A tyrosine on a helix of the HEPN protein from Ferroplasma stood out at this binding site, an aromatic ring amid small hydrophobic side chains and many charged ones. A nanobody (VHH) was designed against this helical surface by trying mutations one at a time, each on the current lead. All structures and outcomes here were computed rather than measured, and remain plausible but untested predictions of a structural model.

Target sequence: MSFSEAEILKKRANDFLEEGAHLIDIKKYDLAIFNLDQYCELILKYKILTKLGFYLDTHSLKELINKLSEFDDNIKDLVNNEKDLLYIGRLTDAYISARYMPFEFDEKETKNVYKFIVEVFNRYVNRI

Starting nanobody: EVQLVESGGGLVQAGGSLRLSCVASGIKLSGSPLAWYRQPPGNERDWVATIQSSLIFYADSVKGRFTVSRDNAKNTLYLQMNSLEPEDTATYYCWDNRNEIWGQGTLVTVSS

Co-folded model of the target and the binder:
Amino acid sequence: MSFSEAEILKKRANDFLEEGAHLIDIKKYDLAIFNLDQYCELILKYKILTKLGFYLDTHSLKELINKLSEFDDNIKDLVNNEKDLLYIGRLTDAYISARYMPFEFDEKETKNVYKFIVEVFNRYVNRI
Amino acid sequence: EVQLVESGGGLVQAGGSLRLSCVASGIKLSGSPLAWYRQPPGNERDWVATIQSSLIFYADSVKGRFTVSRDNAKNTLYLQMNSLEPEDTATYYCWDNRNEIWGQGTLVTVSS
Repeated sequence: MSFSEAEILKKRANDFLEEGAHLIDIKKYDLAIFNLDQYCELILKYKILTKLGFYLDTHSLKELINKLSEFDDNIKDLVNNEKDLLYIGRLTDAYISARYMPFEFDEKETKNVYKFIVEVFNRYVNRI
Repeated sequence: EVQLVESGGGLVQAGGSLRLSCVASGIKLSGSPLAWYRQPPGNERDWVATIQSSLIFYADSVKGRFTVSRDNAKNTLYLQMNSLEPEDTATYYCWDNRNEIWGQGTLVTVSS
């Protein structure tokens, strides 16, 4: 897989993060969290591809984090810390519920997920 | 080509204020999540604040004392730091998440 294909994943990931922030501004919280989950999924896939050399076709953030920990084991804290694991689970739930389950996110929860991403998740990913 | 350059650091007494600037060249800052981080002496970089669109978030340790803002016309990110404490002593870095670019940093020293 070429350098330009990896850069497409990164570009798409960042587009999802930007759209997630916009959707929060216009109070579309379920769609916002779906976009935030897609950011996390694609940026992890980008890092796995660039650092480990393969594409992992899964929607499980936990599986992606565990695989990327083979390159940088510090990222494992995201799934070992109980609070961080809950946010990882909420993001995965947003992916599922956007298609199949009737539940809603509110403003506070959605903003807390965004804060987790910029404060905690990105701290580990930006090191890689 | 693409650069982030921080300025405004210095020595200040506890309780004082400083305003940091981060000027981007070679890219536009709009749309990207922009952040301030700080690295206390002998420690890892810690997240301070993030701004994206209308969303602004702060680390608990600086909430209420620091204000992040940006001026798109000047392609500049700001950090207003009030009520500074010795624990705020660090090198402060700006970060552009989309482009994965760090600035070189500006040192803030808060003396008691």

Numbering runs sequentially along each chain and follows no antibody scheme. In the starting design, the nanobody's CDR2 lay over that tyrosine, Tyr114, and over target Ala21 and Ile24. Framework Trp47 rested on target Lys115, Val118 and Glu119, while CDR3 formed salt bridges with target Lys10, Asp15, Glu18 and Lys47.

The CDR2 mutation p.Leu55Phe made the design rank far lower than the start. Leu55 had nestled against target Ala21, Ile24 and Tyr114, but with phenylalanine the model could not place the nanobody reliably. A rigid ring may have been too bulky for this spot.

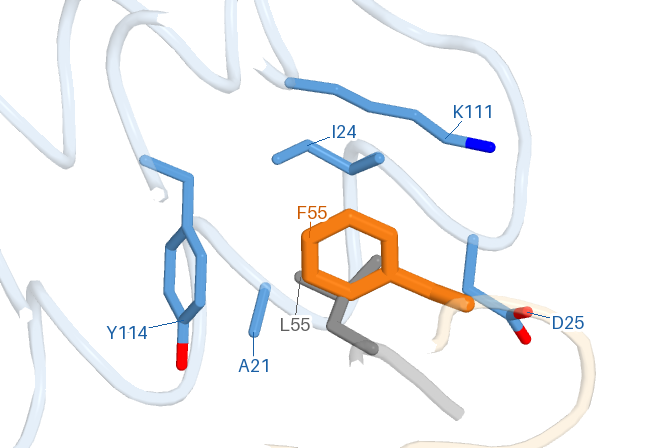
Mutation p.Leu55Phe near target Ala21, Ile24 and Tyr114, with the old side chain gray, the new one orange and target residues blue. Dashes in these pictures mark polar contacts in a single prediction; some don't hold up in repeat predictions, and the text doesn't count them.

With p.Phe57Val, also in CDR2, predicted affinity increased, and this design became the current lead. Phenylalanine had touched target Lys111, Tyr114 and Lys115, and valine kept only Tyr114 and Lys115. The backbone of nanobody Tyr58 gained a hydrogen bond to Lys115, while framework Glu44 lost its salt bridge to target Arg127. A smaller hydrophobic group may have let the strand settle more comfortably.

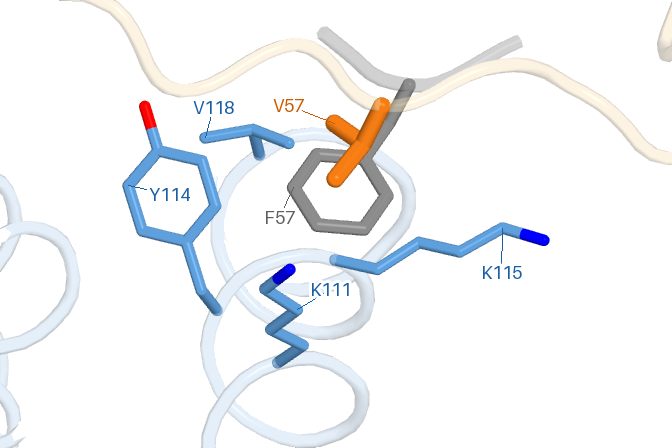
Mutation p.Phe57Val with target Lys111, Tyr114, Lys115 and Val118.

At the same position, p.Val57Gly sent computed binding sharply down. Valine's contacts with target Tyr114 and Lys115 gave way to a complex with no dependable arrangement. Glycine has no side chain to cover that surface and may also have loosened the strand.

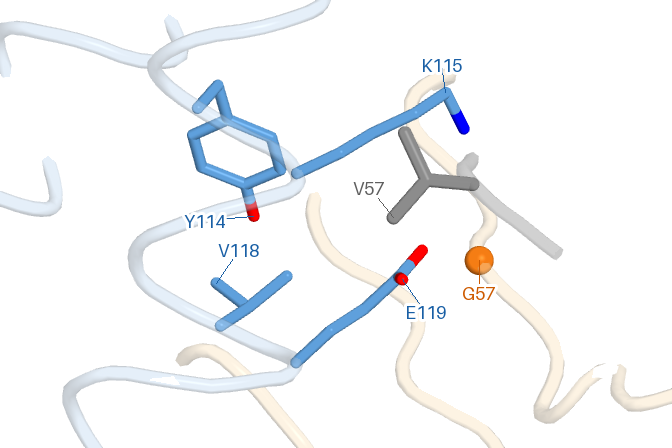
Mutation p.Val57Gly with target Tyr114, Lys115, Val118 and Glu119.

The design with p.Gln52His in CDR2 ranked about level with the current lead and was not kept. Glutamine had contacted target Leu17 and Ala21 and hydrogen-bonded to Tyr114, whereas histidine lay against Ala21 and His22. The nanobody shifted: its Pro33 moved from Leu17 to Glu18 and Ala21, its Glu44 met Arg127, and its Thr50 and Leu55 left Val118 and Tyr114, respectively. Gains and losses apparently balanced.

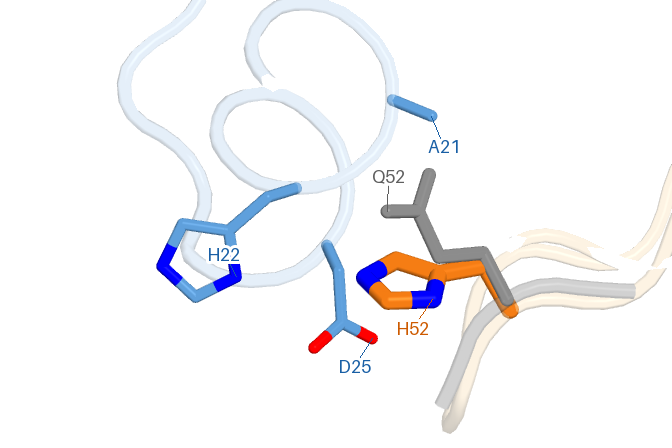
Mutation p.Gln52His with target Ala21, His22 and Asp25, the old binder laid onto the new pose.

In CDR3, p.Glu100Arg was predicted to impair binding severely. Glutamate had formed salt bridges with target Lys10 and Lys47, and the arginine design had no trustworthy binding mode. Reversing the charge probably turned attraction to these lysines into repulsion.

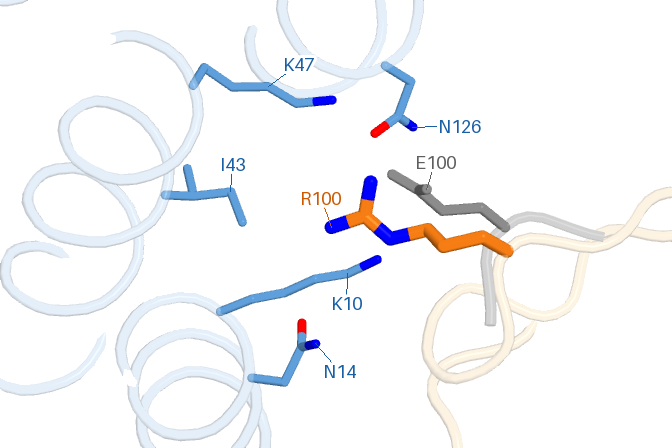
Mutation p.Glu100Arg with target Lys10 and Lys47, the variant laid onto the earlier design's pose.

Predicted affinity decreased steeply with p.Asn97Trp, also in CDR3. In the current lead, Asn97 hydrogen-bonded to target Asn126, but tryptophan left the nanobody's position uncertain. Its large ring system was probably a poor match for a polar niche that had held a small amide.

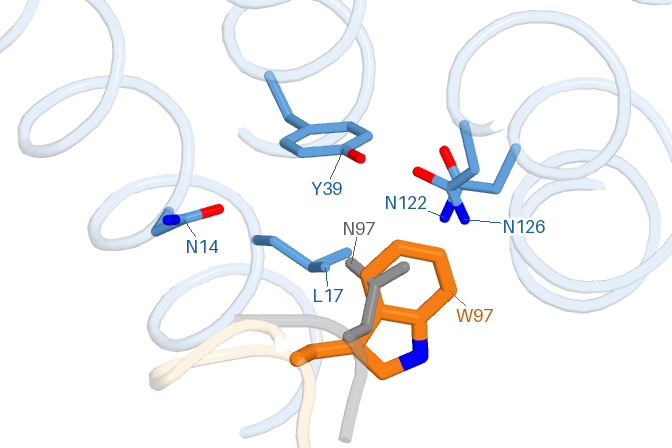
Mutation p.Asn97Trp with target Asn14, Tyr39, Asn122 and Asn126.

The CDR1 mutation p.Lys28Arg left the ranking essentially unchanged and was set aside. Neither side chain made lasting contact with the target, and the positive charge was preserved.

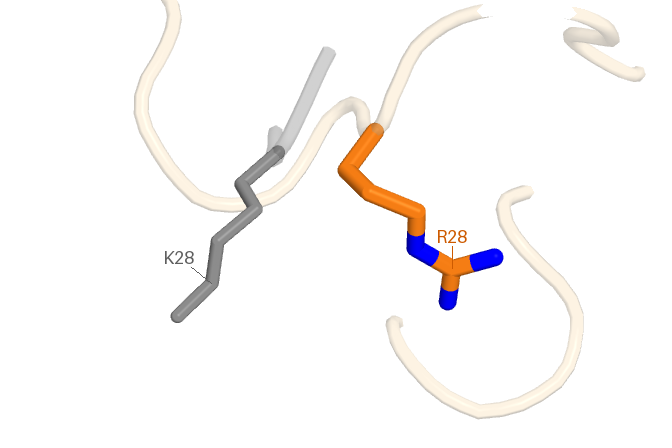
Mutation p.Lys28Arg, with no target residue close enough to draw.

Computed binding went down with p.Leu55Gln in CDR2. Leucine in the current lead touched target Ala21, Ile24, Lys111 and Tyr114. Glutamine lost Lys111, kept the others and hydrogen-bonded to target Asp25, while nanobody Ser53 came against Ala21. The new bond apparently did not repay the cost of putting an amide on a largely hydrophobic patch.

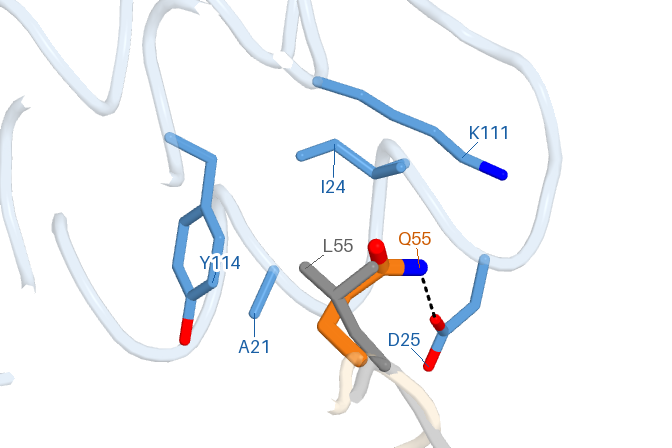
Mutation p.Leu55Gln with target Ala21, Ile24, Asp25, Lys111 and Tyr114.

The CDR2 mutation p.Gln52Met ranked much worse than the current lead. Methionine kept target Leu17 and Ala21 and added Glu18, but did not hydrogen-bond to Tyr114. Elsewhere, nanobody Pro33 touched Glu18, and nanobody Ser53 and Asn97 gained hydrogen bonds to Asp25 and Asn14, respectively. Histidine had lost the Tyr114 bond without penalty, so that loss alone did not explain the drop. The position may need a polar group.

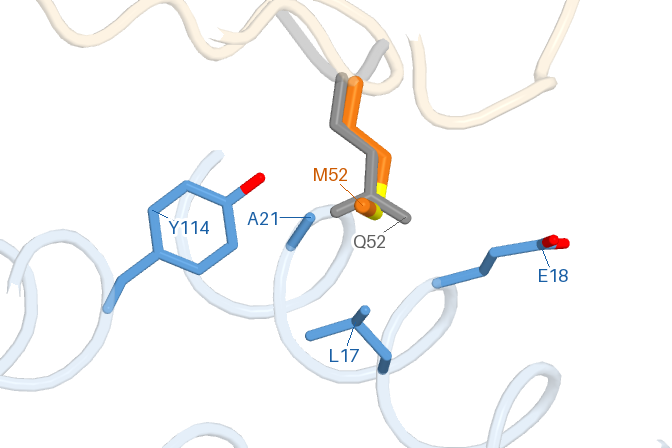
Mutation p.Gln52Met with target Leu17, Glu18, Ala21 and Tyr114.

For p.Leu55Asn, predicted affinity decreased greatly. Asparagine still touched target Ile24 and formed hydrogen bonds to Asp25 and the Ala21 backbone, but gave up leucine's contacts with Lys111 and Tyr114. Polar and shorter than glutamine, it probably left more of the hydrophobic patch uncovered.

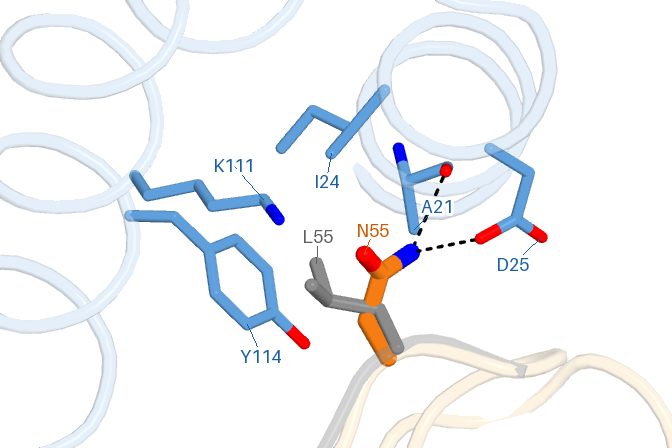
Mutation p.Leu55Asn with target Ala21, Ile24, Asp25, Lys111 and Tyr114.

With p.Thr50Ala in CDR2, the design ranked far lower. Both residues touched target Val118, and nanobody Gln52 even gained a contact with Glu18, so the contacts did not account for the result. Threonine's branched side chain may have filled the space better or supported the nanobody's own structure.

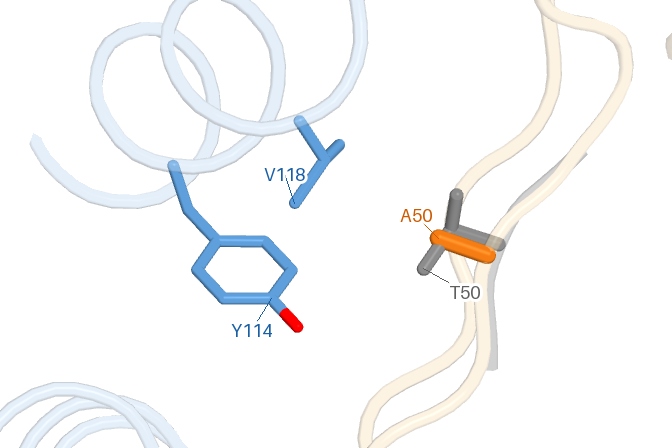
Mutation p.Thr50Ala with target Tyr114 and Val118.

The mutation p.Ser53His, in CDR2, was predicted to improve binding and was carried forward in the current lead. Serine had only grazed target Asp25. Histidine lay against target Glu18, Ala21 and His22 and hydrogen-bonded to the Glu18 backbone. Its polar ring seemed to make use of helix surface that serine was too short to reach.

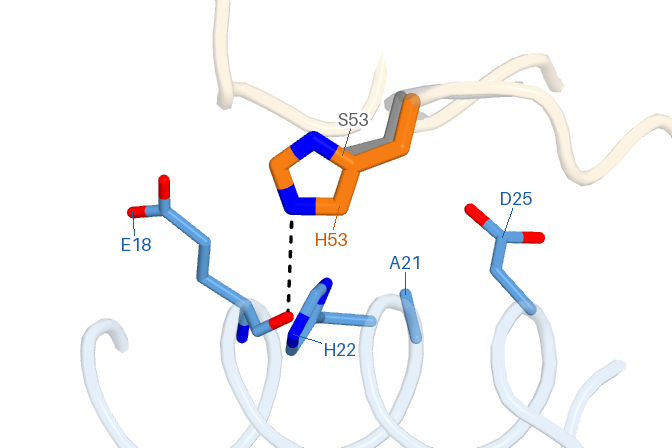
Mutation p.Ser53His with target Glu18, Ala21, His22 and Asp25.

In CDR3, p.Glu100Asp made computed binding go down. Glutamate in this lead formed a salt bridge with target Lys10, whereas aspartate held no stable contact. The charge was the same, so the shorter reach was the likely cause.

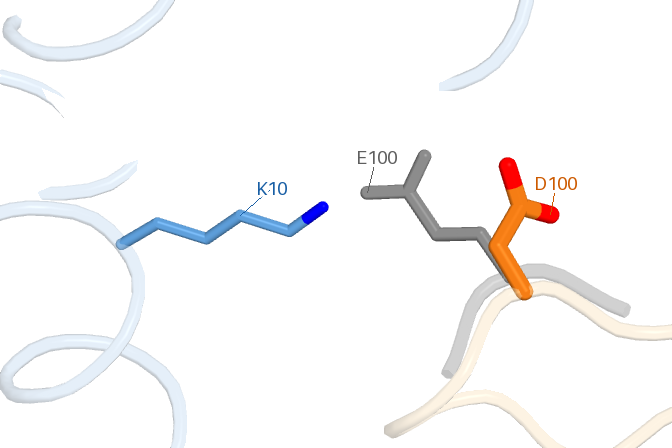
Mutation p.Glu100Asp with target Lys10.

The design carrying p.Glu100Tyr ranked much worse. Tyrosine leaned on target Lys10 in place of the salt bridge, and nanobody Gln52 gained a contact with Leu17. A neutral ring apparently could not stand in for a negative charge beside the lysine.

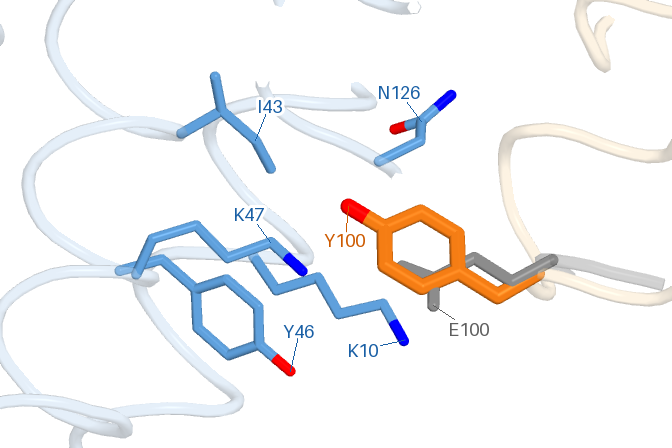
Mutation p.Glu100Tyr with target Lys10, Tyr46 and Lys47.

Predicted affinity increased with p.Pro33Ala in CDR1, which joined the current lead. Proline had pressed against target Leu17, while alanine only brushed Leu17 and Tyr114. The gains appeared elsewhere: nanobody Gln52 met Leu17, and in CDR3 Trp95 met target Asn126 and Asn97 hydrogen-bonded to target Asn14. Removing proline's ring may have given the neighboring loops room to settle.

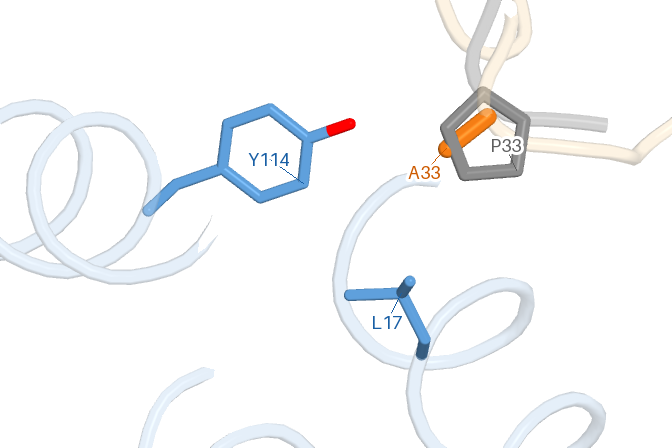
Mutation p.Pro33Ala with target Leu17 and Tyr114.

The CDR2 mutation p.Val57Met made no clear difference to computed binding, and valine stayed. Methionine added target Lys111 to valine's contacts with Tyr114 and Lys115, but the backbone hydrogen bond from nanobody Tyr58 to Lys115 disappeared. The two effects may have offset each other.

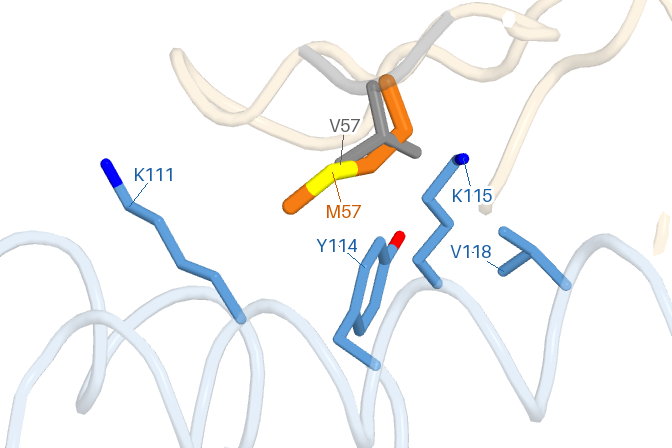
Mutation p.Val57Met with target Lys111, Tyr114, Lys115 and Val118.

With p.Tyr58Trp in CDR2, the design ranked about the same and was not adopted. Both residues hydrogen-bonded to target Lys115 through the backbone, which probably made the choice of ring unimportant.

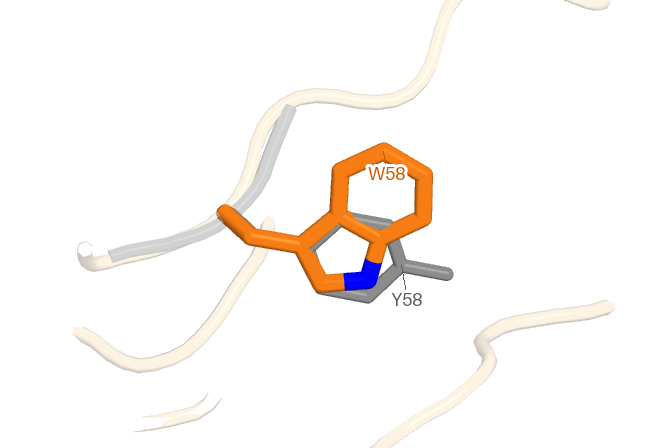
Mutation p.Tyr58Trp, with no target residue close enough to draw.

Predicted affinity held steady with p.Asn99His in CDR3, so the current lead remained. Despite sitting between the nanobody's salt-bridging Arg98 and Glu100, neither asparagine nor histidine engaged the target consistently.

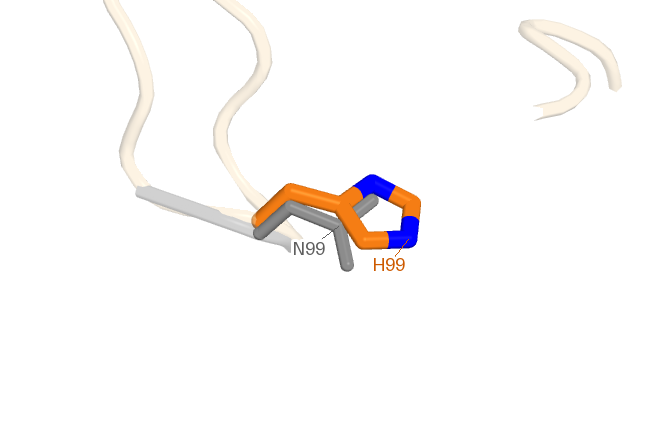
Mutation p.Asn99His, with no target residue close enough to draw.

The best design overall was p.Pro33Ala/p.Ser53His/p.Phe57Val, which ranked far higher than the start and had a confidently predicted interface.

Final nanobody: EVQLVESGGGLVQAGGSLRLSCVASGIKLSGSALAWYRQPPGNERDWVATIQHSLIVYADSVKGRFTVSRDNAKNTLYLQMNSLEPEDTATYYCWDNRNEIWGQGTLVTVSS

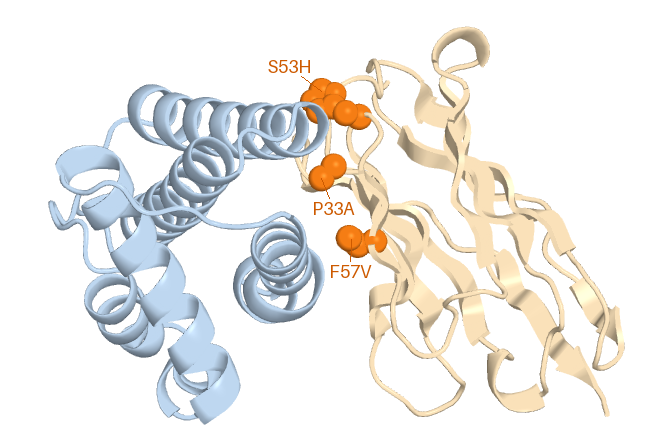
The whole final complex, with the target pale blue, the nanobody pale orange and side chains that differ from the start as orange spheres.

The predictions favored a binder whose CDR2 covered target Ala21, Ile24 and Tyr114 with moderately sized side chains. Leucine suited position 55 better than a ring or either amide, even when the amides added hydrogen bonds. Position 57 favored valine or methionine over phenylalanine or glycine, and position 50 favored threonine over alanine. Polar residues did well nearby, with glutamine or histidine rather than methionine at 52, and histidine at 53 against target Glu18 and His22. In CDR1, alanine was preferred to proline at 33.

In CDR3, the predictions favored a small polar residue at 97, where asparagine finally bonded to target Asn14, Tyr39 and Asn122, and a negative charge at 100 with glutamate's reach toward target Lys10 and Lys47. Nanobody Trp47, Ser54, Asp60, Trp95 and Arg98 also contributed contacts but were never varied, while the mutations tried at 28, 58 and 99 mattered little. The changes the model most disfavored were added bulk at 55 or 97, trimming at 50, glycine at 57, methionine at 52, and loss of hydrophobic character at 55 or of the negative charge at 100.